# Side-chain swaps in a nanobody against a gamma carbonic anhydrase family protein

A tryptophan, the only one in the target sequence, lay in a strand amid a patch of lysine, arginine and glutamate side chains. This patch, on a gamma carbonic anhydrase family protein from Pseudomonadota, was the site addressed by a 117-residue nanobody. All structures and effects described here came from prediction, and none was confirmed by experiment.

Target sequence: SHHSPYNKAGYPTLIGEGVTVGHGCIIHACSIGDYSLIGMGACILDGARVERHGFVSAGAVVGPGKVVGEGELWVGNPARPARTLSDKEIESLHYSADHYVRLKD

Starting nanobody: QVQLQESGGGLVQPGGSLRLSCAASGFTFRIYDERWYRQAPGEEREFVAFIDNDDGATNYADSVKGRFTISRDNGKNTLYLQMNSLKPEDTAVYFCVARRRGRPNSWGQGTQVTVSS

Here is the predicted structure of the unmutated complex.
């Protein structure tokens, strides 16, 4: 859970079950709760915590030590909570990882 | 351990105003950010307002923007929510939440706001 010169590429990060991480994210020394979504290009900095069902929008930058609360949508740089996810959105996140159907691969 | 005490709720007519307070006690100076949430009967809790402990930046749910103002008094460890132009749909129990580094704290018991139609 710490970095040395030889451990720079490591991920001392705890990532929960069912988490969706978009392309190009930087996730460093933080914790991400179950069934959260980290949007494309988002940045989750040292000591931050994304609680279960947290939604970090594309390109958002969650500053060091910040807490994305359960079911909160965070946007911007620096990221701030903008709203609570609806019941349907939370249900969709909860089942998206399990119900995502590859239609043509 | 943070202890939170909300106050200032009550019965008000549509168009009226209320000011909610949330006094924090027993906490360390490591409280990061503070939020107000609300819960109407039969509904889930929803985000209302946020204030950043570091730079004081605020953000609001769309449903309350322009009508509600979050603020805090650092000298009194007290968070406020000024609610203007109240509507029946604002009827709910209002909760303050303060988070410490690491794990979220418990919620207070809340304060009832009722906007009679």
């Amino acid at each position: 859970s710490h970095h040395s010169p030889y451990n720079k590429a490591g991920y001392p990060t705890l990532i929960g079950e069912g988490v969706t991480v978009g392309h190009g994210c930087i996730i460093h020394a933080c914790s991400i709760g179950d069934y959260s979504l980290i949007g494309m290009g988002a940045c989750i900095l040292d000591g931050a915590r994304v609680e279960r069902h947290g939604f970090v929008s594309a390109g958002a930058v969650v500053g060091p030590g910040k807490v994305v609360g359960e079911g909160e949508l965070w946007v911007g740089n620096p990221a701030r909570p903008a709203r609570t996810l609806s019941d349907k959105e939370i249900e969709s996140l909860h089942y998206s990882a399990d119900h995502y159907v590859r239609l043509k691969d | 351990q943070v202890q939170l005490q909300e106050s200032g709720g009550g019965l008000v007519q549509p168009g009226g105003s209320l000011r909610l307070s949330c006094a924090a006690s027993g906490f360390t100076f490591r409280i990061y950010d503070e939020r107000w949430y609300r819960q109407a009967p039969g509904e889930e809790r929803e985000f209302v307002a946020f204030i950043d402990n570091d730079d004081g930046a605020t953000n609001y749910a769309d449903s309350v923007k322009g009508r509600f103002t979050i603020s805090r008094d650092n000298g009194k460890n007290t968070l406020y929510l000024q609610m203007n132009s109240l509507k029946p749909e604002d009827t709910a129990v209002y909760f303050c939440v303060a988070r410490r580094r690491g794990r979220p704290n418990s919620w207070g018991q809340g304060t009832q706001v009722t906007v009679s139609s």

Numbering runs sequentially along each chain and follows no antibody scheme. In the starting model, nanobody residues D33, D52, D54 and D55 formed salt bridges with the target's K66, R80 or both, while framework F47 rested against target residues P81 to R83. Each variant was made from, and compared with, the best design so far, called the working design. Swaps always refer to the nanobody.

## 1. Position 57

The swap of A to G at position 57, in CDR2, was expected to help. Both residues only grazed the target's R80, but nanobody N59 now lay against that arginine, while Y37 lost its packing with target E72. Glycine may have let the loop settle differently around R80. The variant became the working design.

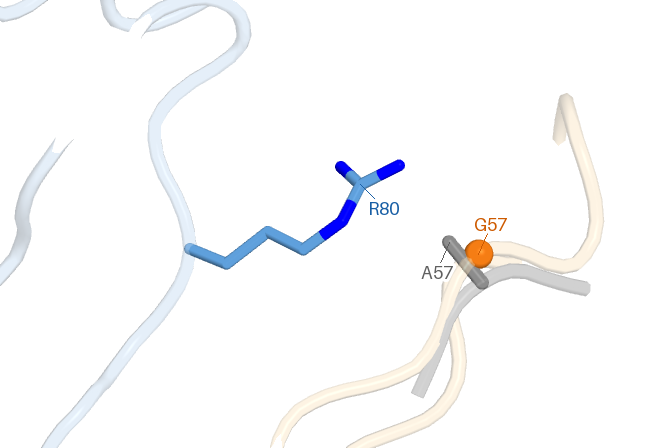
A to G at position 57 beside target R80, with the old side chain in gray, the new one in orange and target residues in blue. Each close-up shows one of several predicted models, with close polar atoms joined by dashes; the text follows the consensus of the predictions, so the two can differ.

## 2. Position 59

With N to M at position 59, the variant came out far behind in the prediction. The CDR2 asparagine had lain against target R80 and hydrogen-bonded to the backbone of P81; with methionine, no reliable binding mode emerged. Methionine is longer and cannot donate a hydrogen bond, so the loss of that backbone link was a plausible cause.

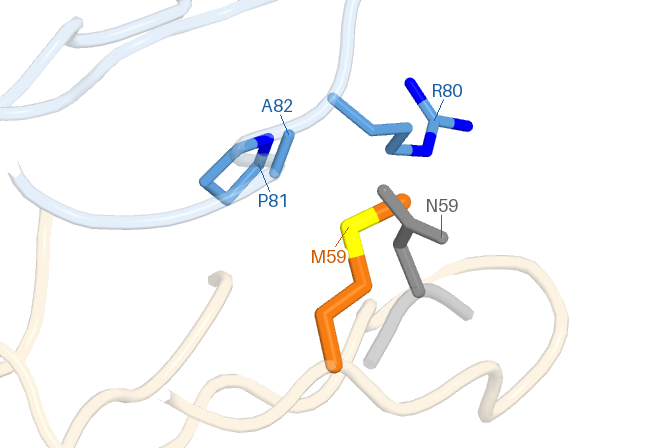
N to M at position 59, with target R80, P81 and A82.

## 3. Positions 35 and 58

Two swaps, R to Y at position 35 and T to W at position 58, were together expected to enhance affinity. In CDR1, tyrosine gave up the arginine's salt bridge to target E72, kept a hydrogen bond to the V67 backbone and added packing against P81, a natural partner for an aromatic ring. Position 58 remained marginal to target R80. In CDR3, N105 gained a hydrogen bond to target E51 as R99 lost its salt bridge there. Both swaps were carried forward, with their separate contributions unknown.

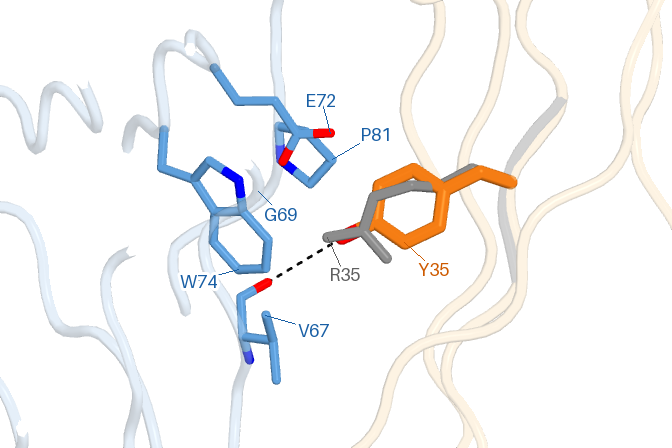
R to Y at position 35, with target V67, G69, E72, W74 and P81.

## 4. Positions 33, 35, 54 and 55

Combining D to N at position 33, Y to N at 35, D to N at 54 and D to P at 55 was expected to hurt badly. The three aspartates had paired with the target's K66 or R80. Without them the nanobody adopted a different pose: N33 bonded to target E72, N35 moved to T84, and positions 54 and 55 made no lasting contact. Removing so much negative charge opposite two basic residues probably undermined the original orientation.

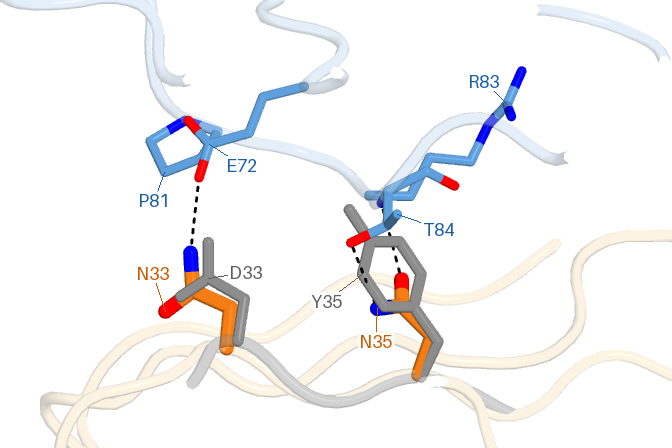
Y to N at position 35 and D to N at 33, with the old nanobody laid onto the new pose near target E72, P81, R83 and T84.

## 5. Positions 53, 59, 103 and 105

This variant carried N to K at position 53, N to E at 59, R to A at 103 and N to K at 105, and it fell far behind in the prediction. A hydrogen bond from position 53 to target K66 gave way to two positive charges close together. E59 lay along target R80 to A82 without the asparagine's backbone bond, and A103 lost contact with target R49. K105 formed a salt bridge with target E72, but nanobody R99 traded E72 for E51, and D52 lost R80. Charge repulsion and the missing bonds may both have contributed.

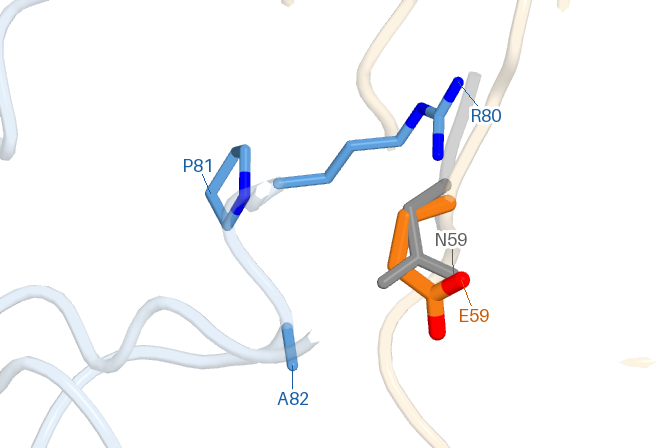
N to E at position 59, with target R80, P81 and A82.

## 6. Positions 35, 50, 52 and 105

Y to V at position 35, F to W at 50, D to W at 52 and N to H at 105 were jointly expected to reduce affinity sharply. The pose shifted, and V35 and H105 lost steady contact. W50 touched target P81 and R83 in place of W74, R80 and P81. W52 lay against target R80 and P81 but could not replace the aspartate's salt bridges to K66 and R80, and nanobody D33 lost K66 too. Two bulky rings may have been too much for this part of the site.

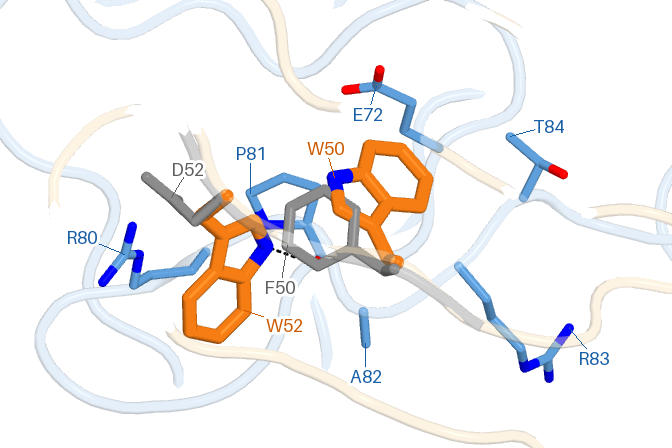
F to W at position 50 and D to W at 52, with the old nanobody laid onto the new pose near target E72 and R80 to T84.

## 7. Positions 99 and 105

The CDR3 pair of R to Y at position 99 and N to R at 105 was expected to hurt greatly. In the working design, R99 lay against target V67 and formed a salt bridge with E72, while N105 bonded to E51. The variant could not be placed with confidence, leaving no new contacts to explain the drop.

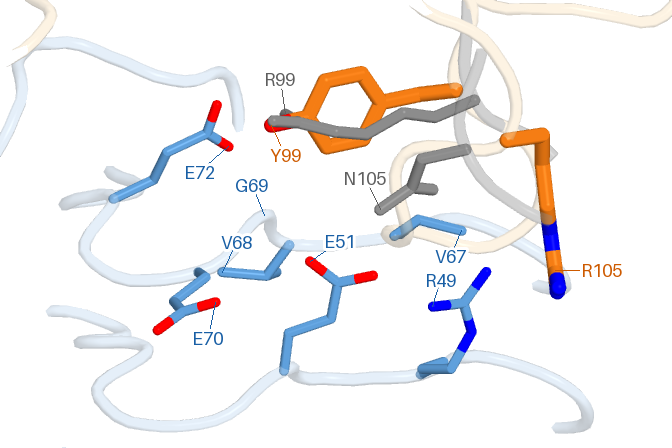
R to Y at position 99 and N to R at 105, laid onto the earlier pose near target R49, E51, V67 to E70 and E72.

## 8. Positions 54 and 99

D to E at position 54 with R to H at 99 left the prediction essentially level. E54 merely brushed target K66, where aspartate had formed a salt bridge. H99 kept the contact with target V67 but lost E72, which nanobody Y35 took up in exchange for its bond to the V67 backbone. Both salt bridges thus appeared replaceable, although neither swap was kept.

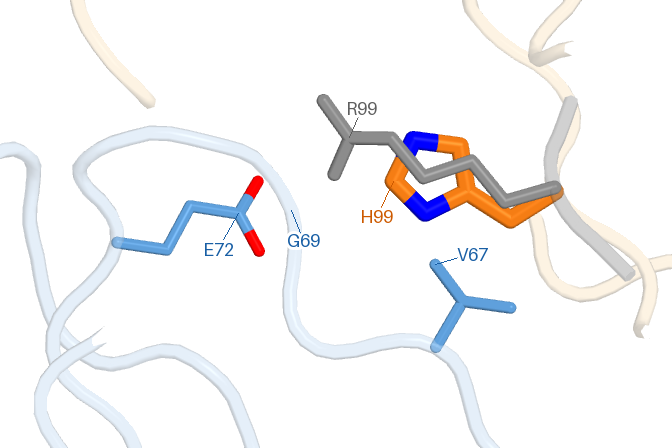
R to H at position 99, with target V67, G69 and E72.

## 9. Positions 53, 55, 57 and 105

After N to P at position 53, D to T at 55, G to P at 57 and N to T at 105, the variant came out well behind in the prediction. P57 rested against target R80, but P53 lost the hydrogen bond to K66, T55 the salt bridge to R80, and T105 the bond to E51. Nanobody D52 and D54 each lost a salt bridge as well. Two prolines may have constrained CDR2 so that its remaining acids were poorly aimed.

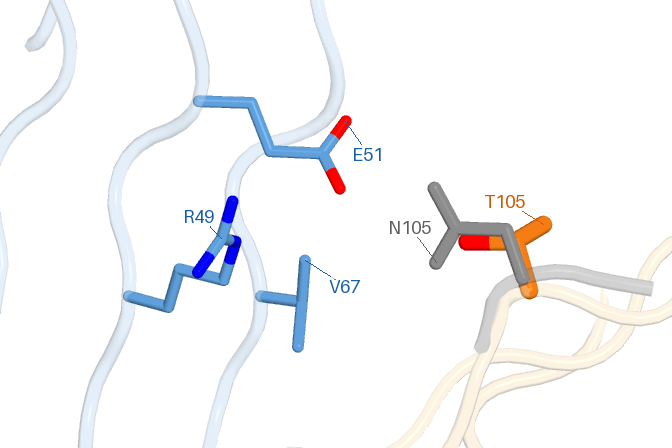
N to T at position 105, with target R49, E51 and V67.

## 10. Positions 57 and 99

G to R at position 57 and R to Q at 99 were expected to cause a large loss of affinity. No dependable pose was found, so any explanation was tentative. The first swap put a long, positive side chain where glycine had skirted target R80, and the second removed the charge that had paired with target E72.

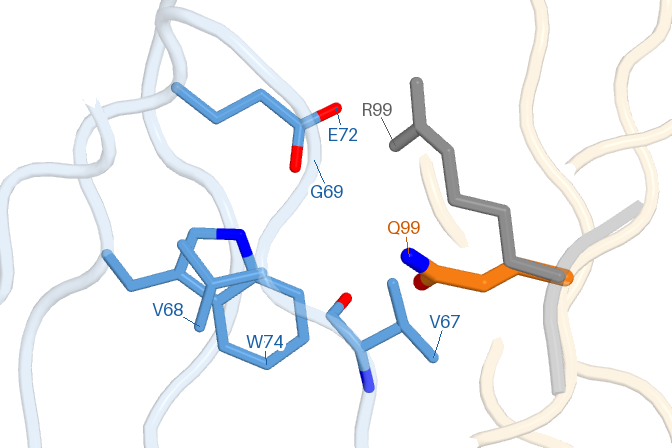
R to Q at position 99, laid onto the earlier pose near target V67, V68, G69, E72 and W74.

## 11. Positions 50, 99, 101 and 105

A variant with F to Y at position 50, R to V at 99, R to P at 101 and N to K at 105 came out ahead in the prediction. Y50 preserved the packing against target W74, R80 and P81. V99 kept a nonpolar contact with target V67, while K105 left E51 and took over the salt bridge to E72. P101 lay against target G65, and neighbouring G102 gained a backbone-to-backbone hydrogen bond with it. Nanobody Y35 moved its hydrogen bond from target V67 to E72, and N53 lost its bond to K66.

CDR3 may have fitted better with its charge relocated and its backbone stiffened, although no swap could be credited alone. All four entered the working design.

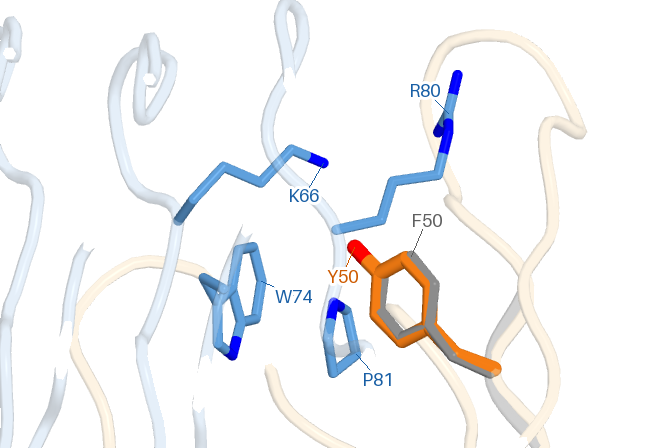
F to Y at position 50, with target K66, W74, R80 and P81.

## 12. Positions 50 and 105

The reversions Y to F at position 50 and K to N at 105 were expected to hurt severely. F50 touched the same three target residues as tyrosine, but N105 lost the E72 salt bridge and only skimmed target R49 and E51. The pose shifted, and nanobody G102 lost its bond to target G65. With valine at 99, lysine may have been needed to hold CDR3 near E72, though a role for the tyrosine hydroxyl could not be excluded.

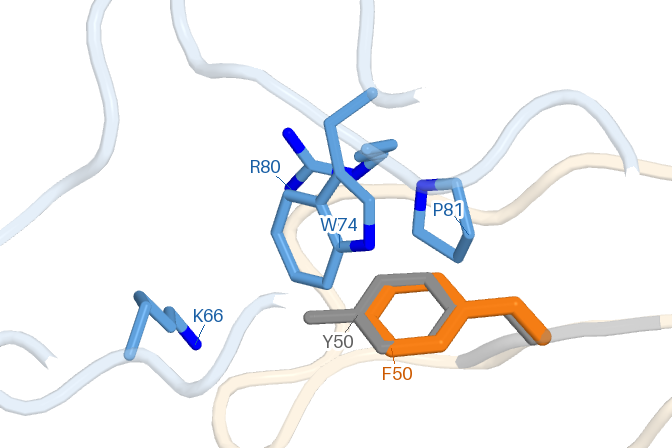
Y to F at position 50, with target K66, W74, R80 and P81.

## 13. Position 102

G to Q at position 102 made no appreciable difference to predicted affinity. The backbone bond to target G65 survived, and glutamine added hydrogen bonds to target Y11, G47 and R49. These extra contacts did not explain the flat result, and glycine was retained.

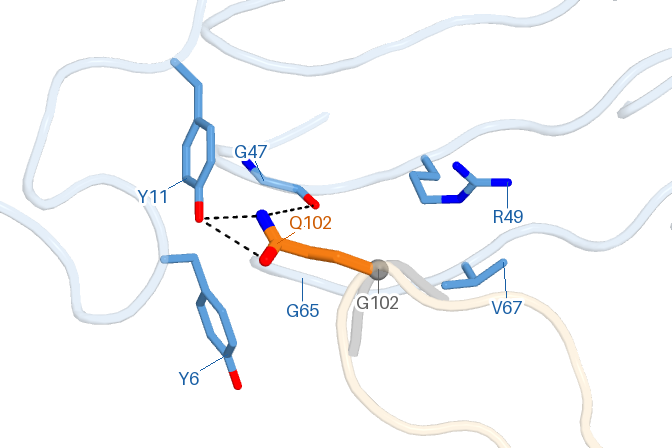
G to Q at position 102, with target Y6, Y11, G47, R49, G65 and V67.

## 14. Positions 29, 35, 50 and 99

Together, F to S at position 29, Y to R at 35, Y to F at 50 and V to G at 99 were expected to reduce affinity. Position 29 had no lasting target contact in either form, and F50 kept the tyrosine's partners. R35 regained its links to target E72 and the V67 backbone but lost P81, while G99 no longer reached V67. The restored salt bridge may not have made up for the lost nonpolar packing.

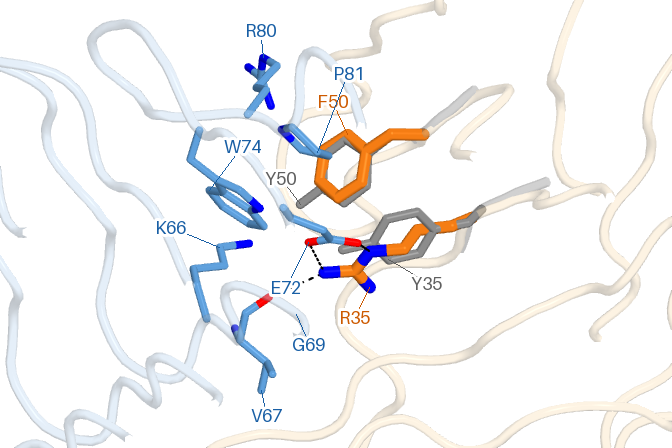
Y to R at position 35 and Y to F at 50, with target K66, V67, G69, E72, W74, R80 and P81.

## 15. Positions 33, 52, 100 and 105

The set of D to E at position 33, D to Y at 52, R to M at 100 and K to R at 105 finished far behind in the prediction. The model gave no trustworthy pose. D33 had paired with target K66 and K105 with E72, and both swaps kept the charge but altered its reach; R100 had hardly met the target. Tyrosine at 52 removed an acid that bridged target K66 and R80, making it a likely but unproven contributor.

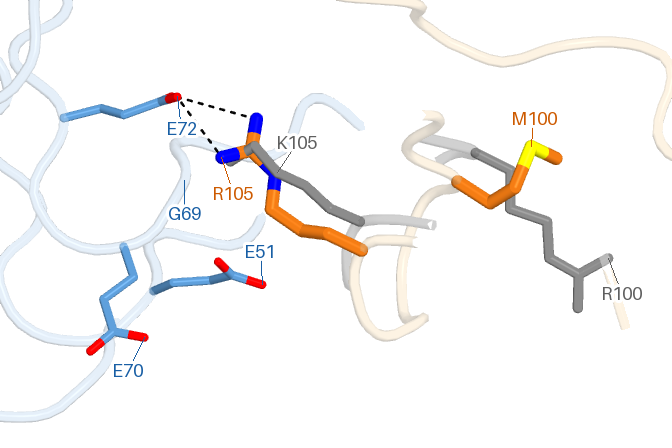
K to R at position 105 and R to M at 100, with target E51, G69, E70 and E72.

## 16. Positions 35, 58, 104 and 105

Y to R at position 35, W to T at 58, P to R at 104 and K to N at 105 were expected to hurt in combination. R35 again gained a salt bridge to target E72 and lost P81, while positions 58 and 104 lost only faint contacts. As in variant 12, N105 did not reach target E72, and the bond from nanobody G102 to target G65 disappeared. This suggested that lysine at 105 helped to seat CDR3.

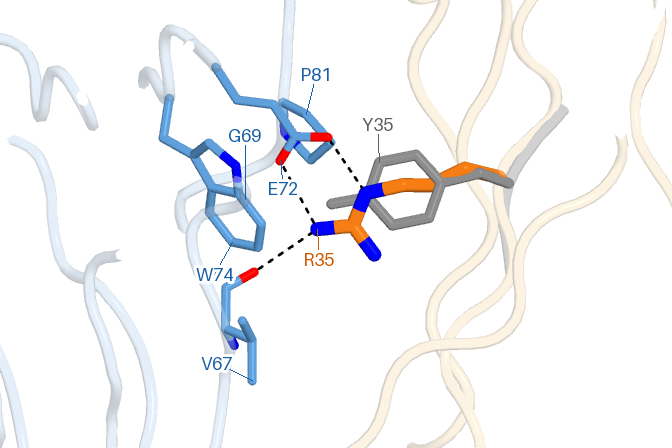
Y to R at position 35, with target V67, G69, E72, W74 and P81.

## 17. Position 54

On its own, D to E at position 54 was expected neither to help nor to hurt. As in variant 8, the salt bridge to target K66 dwindled to a glancing contact. Nanobody D33 and D52 also paired with that lysine, which may have made a third bridge dispensable. The working design was unchanged.

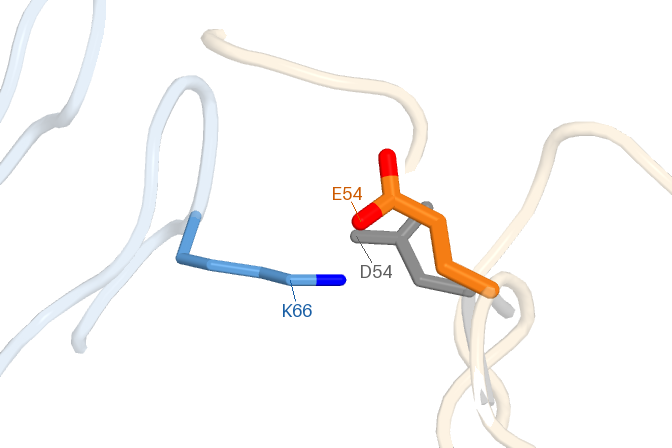
D to E at position 54, with target K66.

## The final design and what the target favors

Variant 11 was the best design overall, with a confidently modelled interface and a large predicted advantage over the start. It carried Y35, Y50, G57, W58, V99, P101 and K105 as its changes.

Final nanobody: QVQLQESGGGLVQPGGSLRLSCAASGFTFRIYDEYWYRQAPGEEREFVAYIDNDDGGWNYADSVKGRFTISRDNGKNTLYLQMNSLKPEDTAVYFCVAVRPGRPKSWGQGTQVTVSS

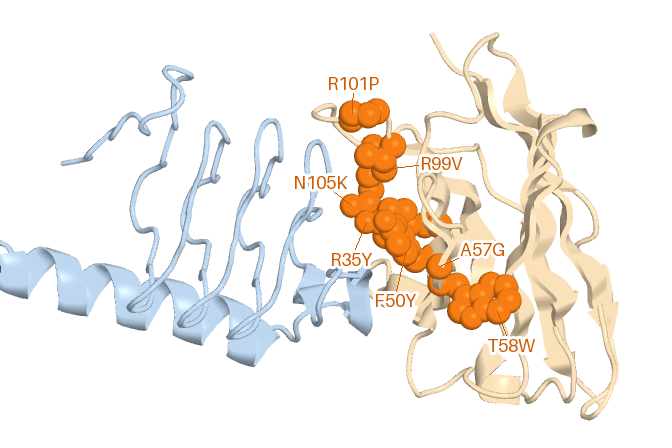
The final complex, with the target in pale blue, the nanobody in pale orange and side chains that differ from the start as orange spheres.

The predictions favored an acidic face opposite the target's K66 and R80, supplied by nanobody D33, D52 and D55, with either acid tolerated at 54. Beside it, they favored aromatic rings at 35, 47 and 50 over the target surface around W74 and P81, and hydrogen bonds from nanobody Y35 and Y37 to target E72. The clearest single-swap evidence supported glycine at 57 and asparagine at 59, the latter bonded to the target's P81 backbone. In CDR3, the favored combination placed valine at 99 against target V67, proline at 101 and the backbone of 102 against G65, and lysine at 105 opposite E72.

The predictions argued against methionine at 59 and, through combined swaps only, against stripping the acidic cluster, putting large rings at 52, adding prolines to CDR2 or placing positive charge beside target K66 or R80. Extra contacts alone, as with glutamine at 102, did not ensure a predicted gain.